User: Exposed leucines and a phenylalanine, interspersed with charged side chains, pose a chemical problem: a binder must cover the greasy parts without stranding a charge. This site belongs to a DNA-binding helix-turn-helix (HTH) domain protein from Hyphomicrobiales, and I have an 89-residue minibinder for it.

Target: MYLSGPEPRQFVDALVGLTAAQVERELILSTLHLSGGNRTHTAKMLGISIRTLRNKLSQYAREGIHIDIGADAL

Starting binder: MSLAERIREIKARFEEYAREVVETFPPSEAAILLALLYPIALRPMKRAVKEHLARIPDPEERRREREEAKRIARPFFEEMEAAIRRLAS

Folding the sequences together gives this model.
């Protein structure tokens, strides 16, 4: 029986098929969640300015996009 | 397989992935990659919970099973989030 290898890497493969906008949004919102809502820390971790982060978050709010992460999302 | 066992299986697979990422990339890059993939890893778990609950006809039992799933999964999410935060510090 042939196996192509057990898959720690299967989660990287989950990025295949996502749009660049989806990836960016998931990264920004996940980092904000993990930072407890701290915008300064979020911007620092992502390597972007706080102004850029604010603009992105304003964009997501206008689009009605919500964070859906953690056990409560089950 | 019980819902708890399915949740633990998905946890174990993500933990193997996280270990490989940590061993491959510098900590700041590993933290960013795991922060990106953390919500995506939820998709199989959300699907597993949804499929399990769909097999339960009694609405009160379904609500109870959903709350149990959240209770079982919460330490996994808390541990993973803490680990990602440590990498990012």
């Amino acid at each position: 029986m042939y196996l192509s290898g057990p898959e720690p890497r299967q989660f990287v493969d989950a990025l295949v098929g996502l749009t660049a906008a989806q990836v960016e949004r998931e990264l920004i919102l996940s980092t904000l969640h993990l930072s407890g809502g701290n915008r300064t820390h979020t911007a620092k971790m992502l390597g972007i300015s706080i102004r850029t982060l604010r603009n992105k978050l304003s964009q997501y709010a206008r689009e009605g996009i919500h964070i859906d992460i953690g056990a409560d999302a089950l | 397989m019980s819902l708890a066992e399915r949740i633990r299986e998905i946890k174990a697979r993500f933990e193997e992935y996280a270990r490989e990422v940590v061993e491959t990339f510098p900590p700041s890059e590993a933290a960013i990659l795991l922060a990106l993939l953390y919500p995506i890893a939820l998709r199989p778990m959300k699907r597993a919970v949804k499929e399990h609950l769909a097999r339960i006809p009694d609405p009160e039992e379904r609500r109870r099973e959903r709350e149990e799933a959240k209770r079982i999964a919460r330490p996994f999410f808390e541990e993973m989030e803490a680990a990602i935060r440590r990498l990012a510090s």

How does it sit?

Expert: Every structure and binding effect here is predicted, with nothing made or measured. Binder helix 1 lies by target F11, helix 2 crosses target L15, L27 and S30, and helix 3 meets target L34 and the C-terminal tail. Each round is compared with the parent, the best design so far.

User: Binder F14, in helix 1, rests on target F11, and L36, in helix 2, on target L15, V23 and L27. Could F14→L + L36→A cost the binder some grip?

Expert: Yes, the predicted grip loosens, and no reliable pose emerges. Both replacements remove nonpolar surface, which probably leaves gaps, though their effects cannot be separated.

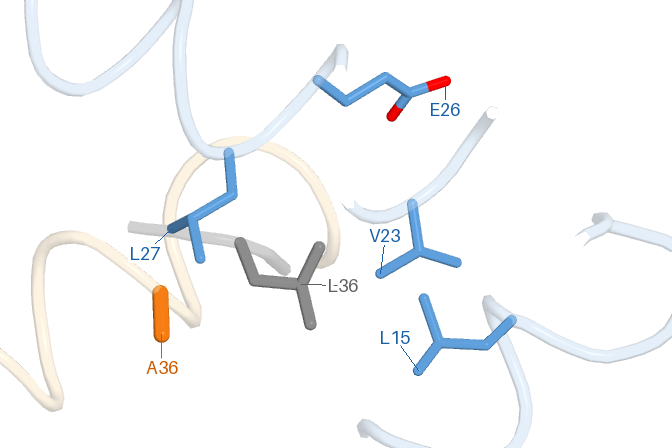
L36→A beside target L15, V23, E26 and L27, with the old side chain gray, the new one orange and target residues blue. Here and below, any dashes link polar atoms that lie close in one sampled model; only those that persist from model to model count as bonds in the text.

User: Binder E20, in helix 1, touches target P8, while K46, in helix 2, forms a salt bridge with target D68 and touches L74. Classify E20→R + K46→E as affinity-enhancing, affinity-reducing or neutral.

Expert: Affinity-reducing, by prediction, with the binding geometry unresolved. Glutamate at 46 would face another acid, a plausible penalty, but the charge reversal at 20 may also matter.

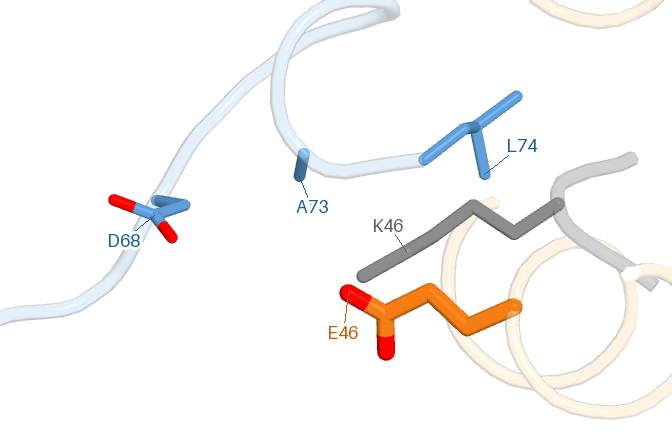
K46→E with target D68, A73 and L74.

User: Binder A35, in helix 2, hydrogen-bonds through its backbone to target S30. What does A35→R do to the strength of the complex?

Expert: It is predicted to weaken it, and the model cannot place the binder with confidence. A backbone bond implies a close approach, probably leaving too little room for arginine.

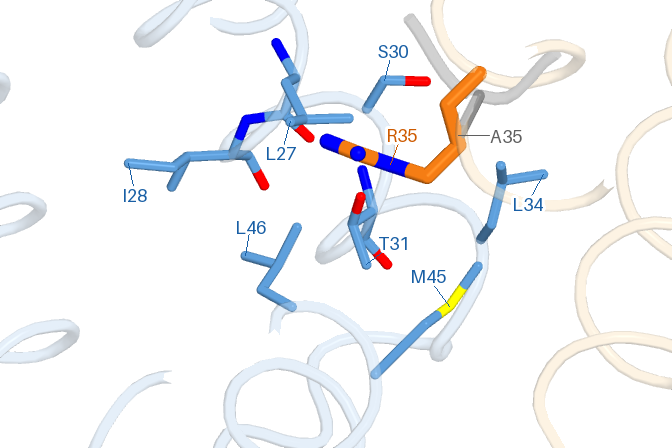
A35→R overlaid on the parent's pose, near target L27, S30, T31 and L34.

User: Back to binder L36, against target L15, V23 and L27. How would you describe the impact of L36→F on binding?

Expert: Negative, most likely, and the computed pose is uncertain. Phenylalanine is also hydrophobic, so I suspect shape: a rigid, flat ring may not fit where branched leucine does.

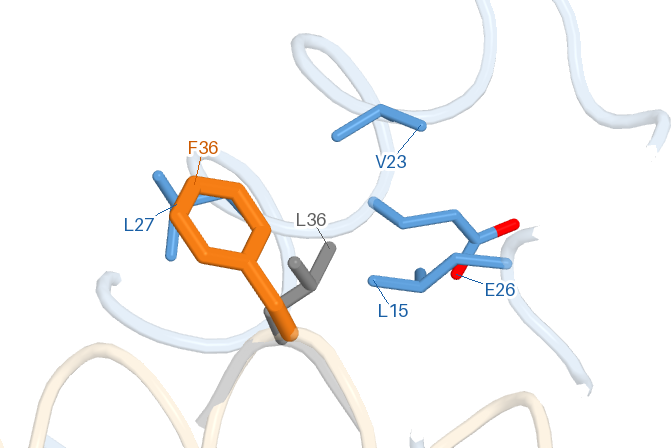
L36→F overlaid on the parent's pose, with target L15, V23, E26 and L27.

User: Binder R13, in helix 1, hydrogen-bonds to target Q10 and leans on F11. Is R13→K worth synthesizing for tighter binding?

Expert: No, it is predicted to bind worse, without a dependable pose. Lysine keeps the charge, so the missing ingredient may be arginine's flat guanidinium group, with its longer reach and multiple hydrogen-bond donors.

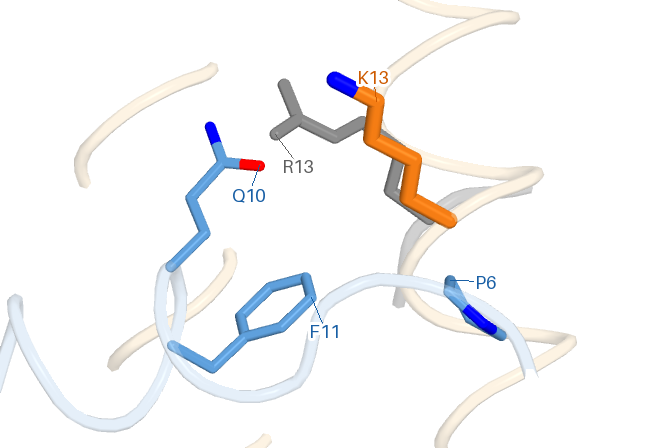
R13→K with target P6, Q10 and F11.

User: In helix 2, binder I40 touches target L15, which L36 contacts along with V23 and L27. Could L36→A + I40→A loosen the grip?

Expert: Yes, the modelled grip slackens and the binder finds no convincing position. Two methyl groups probably cover this hydrophobic patch poorly, although neither replacement is isolated.

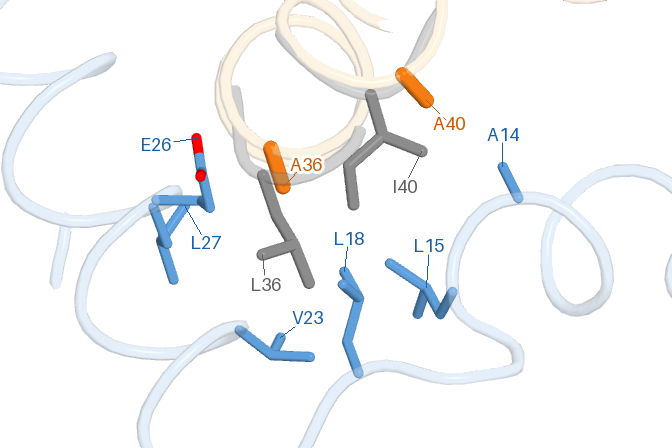
L36→A + I40→A near target L15, L18, V23 and L27.

User: In helix 3, binder A69 only grazes target L74, while E81 hydrogen-bonds to target H33 and touches L34. How would you classify A69→Y + E81→L?

Expert: As affinity-reducing in the prediction, with no trustworthy pose. Leucine cannot keep the side-chain bond to H33, and tyrosine might crowd the target's tail. Either could be responsible.

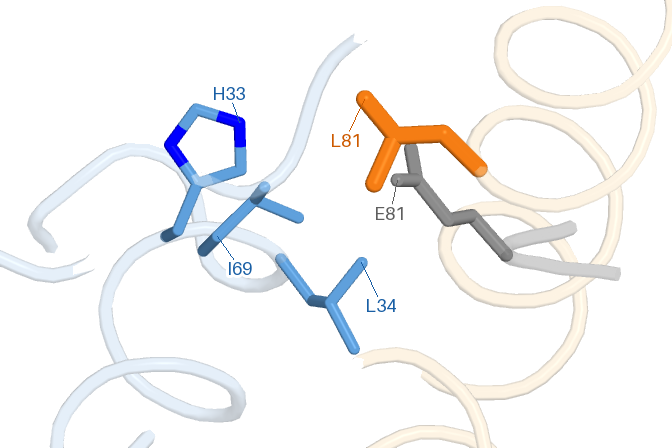
E81→L with target H33, L34 and I69.

User: Binder E20 lies against target P8. What does E20→K alone do to the complex?

Expert: It weakens the predicted complex and leaves its arrangement in doubt. A positive charge here may be repelled by neighboring target R9, which would also fit the earlier result with arginine.

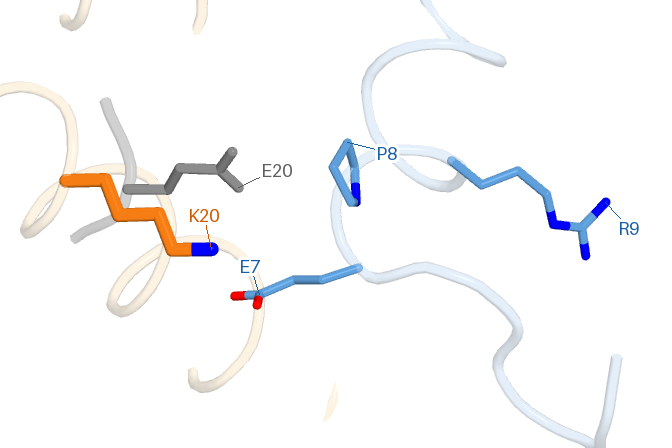
E20→K with target E7, P8 and R9.

User: Binder R43, in helix 2, just brushes target L18, as A69 does target L74. What is the impact of R43→F + A69→S?

Expert: Probably negative, according to a prediction that settles on no clear pose. Such marginal contacts do not explain the loss, and I cannot assign it to either replacement.

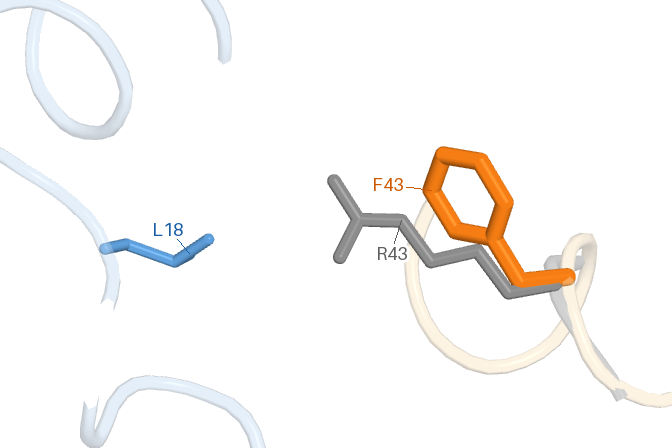
R43→F overlaid on the parent's pose, beside target L18.

User: Binder R13 meets target Q10 and F11, and L36 meets target L15, V23 and L27. Is R13→N + L36→M worth making?

Expert: No, weaker binding is expected, and the docking is unreliable. Asparagine may be too short to do arginine's job, and flexible methionine may fill leucine's space less snugly. Their separate effects are unknown.

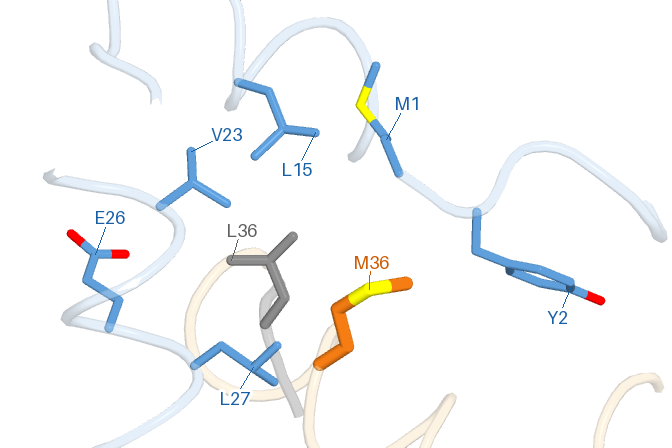
L36→M with target L15, V23, E26 and L27.

User: Binder Y38, in helix 2, packs against target I69. Could Y38→D cost some grip?

Expert: Yes, the computed grip loosens, and no credible pose is found. Aspartate likely gives up the ring's packing while putting a water-seeking charge against a hydrophobic side chain.

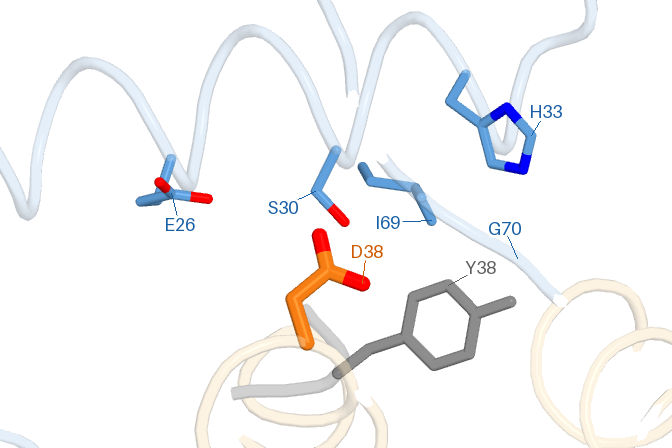
Y38→D overlaid on the parent's pose, near target E26, S30, H33 and I69.

User: Binder E20 touches target P8, and P39, in helix 2, sits against target S30 and I69. How would you classify E20→D + P39→G?

Expert: Affinity-enhancing, by a large predicted margin, so this becomes the parent. D20 touches target Q10 and hydrogen-bonds to the backbone of F11, while the G39 backbone bonds to target S30. Helix 1 changes partners: binder F14 gains target A14, E16 gains R9, and Y17 trades P8 for Q10, while binder R13 and F14 leave F11. The shorter acid may suit that backbone, and removing proline's ring may let helix 2 settle closer, but the credit belongs to the pair.

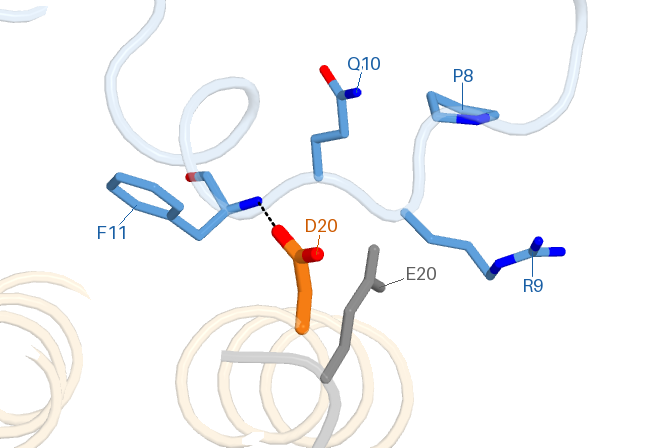
E20→D with target P8, R9, Q10 and F11.

User: Binder I84, in helix 3, rests on target L34. What does I84→V do to the strength of the complex?

Expert: It strengthens it in the model, and the replacement is carried forward. Valine still touches L34, and binder A88 regains a contact with target M45 that the starting design had. One carbon fewer perhaps lets the end of the helix lie closer.

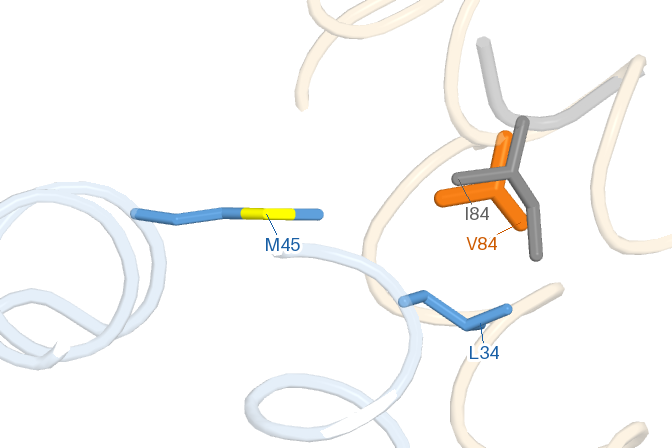
I84→V with target L34 and M45.

User: In this parent, binder E16, in helix 1, touches target R9. How would you describe the impact of E16→A?

Expert: Negligible, most likely: predicted binding is about the same, so E16 stays. Alanine still touches R9, suggesting that the acid adds little despite the opposite charge nearby.

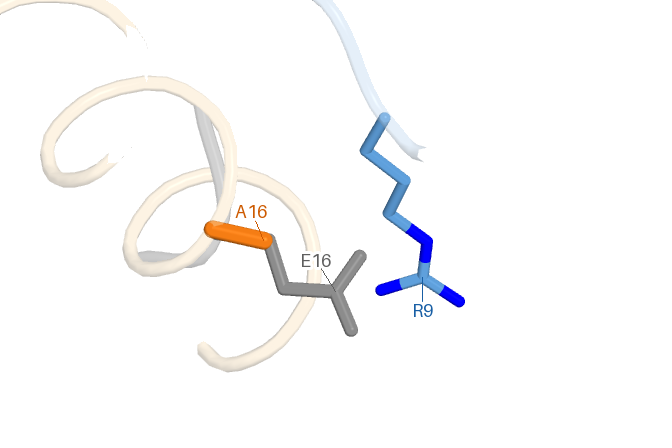
E16→A beside target R9.

User: In helix 2, binder I32 now packs against target L27 and M45, and I40 against target A14, L18 and E26. Is I32→P + I40→L worth synthesizing?

Expert: Yes, likely worth it: predicted binding improves, making this the parent. P32 only skims target L27, T31, M45 and L46, while L40 keeps L18 and E26. Binder A35 now packs against target S30 and T31, and binder L42 against target I69. Binder A35 and G39 lose their backbone bonds to S30, and L36 leaves target L15. Helix 2 seems to reseat, with better packing perhaps outweighing the lost bonds, though neither replacement can claim that alone.

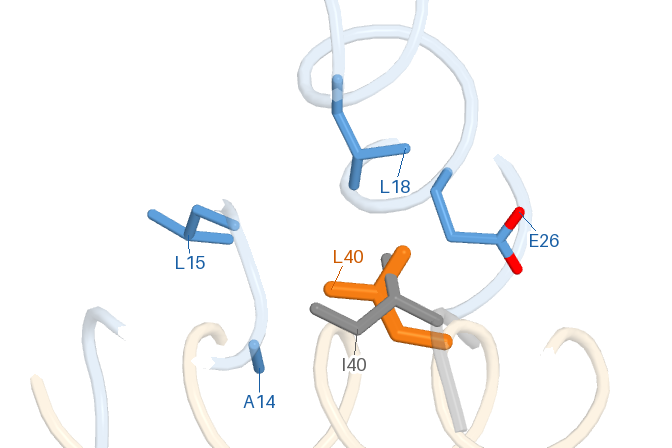
I40→L with target A14, L15, L18 and E26.

User: Binder R74, in helix 3, touches target A71 and forms a salt bridge with D72. Could R74→W cost some grip?

Expert: No, the predicted grip stays about as before, and the parent keeps R74. Tryptophan lies against both A71 and D72, so its broad ring may make up for the lost salt bridge.

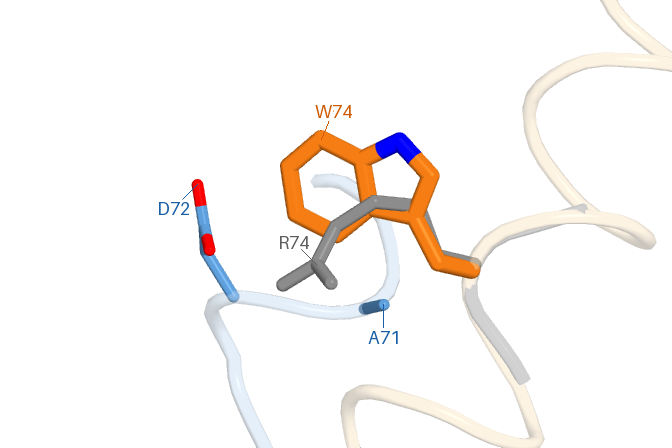
R74→W with target A71 and D72.

User: Binder Y38 currently packs against target H33, L34 and G70. How would you classify Y38→F?

Expert: Neutral in the prediction, so Y38 remains. Phenylalanine keeps H33 and L34 and touches I69 instead of G70. Together with the aspartate result on an earlier parent, this suggests that the ring matters more than its hydroxyl.

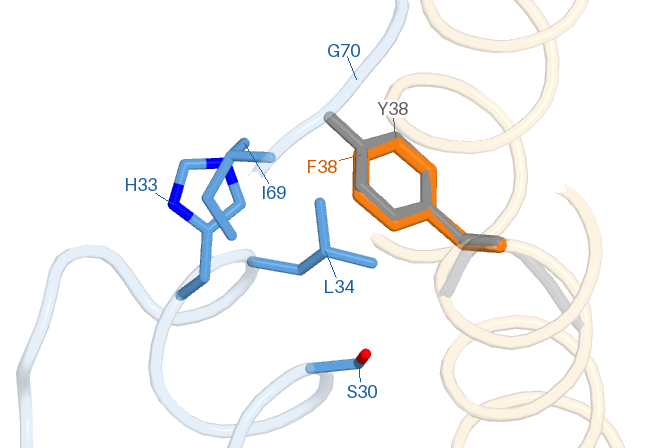
Y38→F with target S30, H33, L34, I69 and G70.

User: Which design comes out best overall?

Expert: The one carrying E20→D + I32→P + P39→G + I40→L + I84→V. It is predicted to bind far better than the start, with a confidently modelled interface.

Final binder: MSLAERIREIKARFEEYARDVVETFPPSEAAPLLALLYGLALRPMKRAVKEHLARIPDPEERRREREEAKRIARPFFEEMEAAVRRLAS

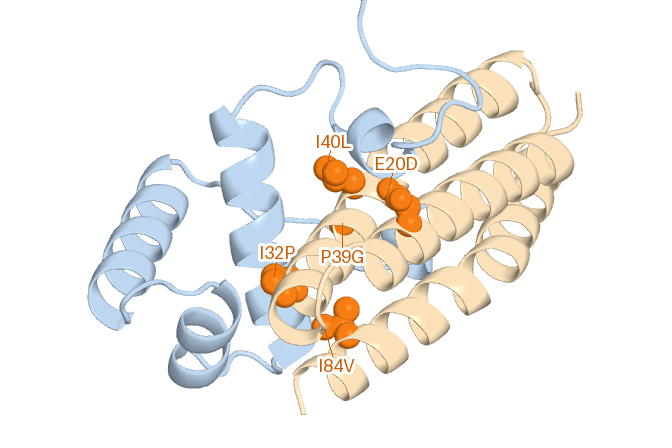
The whole final complex, with the target pale blue, the binder pale orange and side chains that differ from the start as orange spheres.

User: So what does this target want from a binder?

Expert: The predictions favor nonpolar packing along helix 2, supported by a few polar contacts. Binder L36 covers target V23, E26 and L27, and L40 covers L18 and E26. Position 35 suits a small side chain against target S30 and T31, and position 38 an aromatic ring against H33 and L34. Binder L42 spreads across the target's tail, where binder K46 pairs with D68.

On helix 1, binder Y17 and V21 pack against target F11, and D20 bonds to its backbone. On helix 3, valine is favored over isoleucine at 84, against target L34, while position 74 accepts arginine or tryptophan. The acid at 16 looks dispensable. D20 with G39, and P32 with L40, are supported only as pairs.

Judged on the starting design, the predictions argue against a positive charge at 20, arginine at 35, phenylalanine at 36, aspartate at 38 and lysine at 13. Shrinking L36 or reversing the charge of K46 also looks risky, though each appears only alongside another replacement.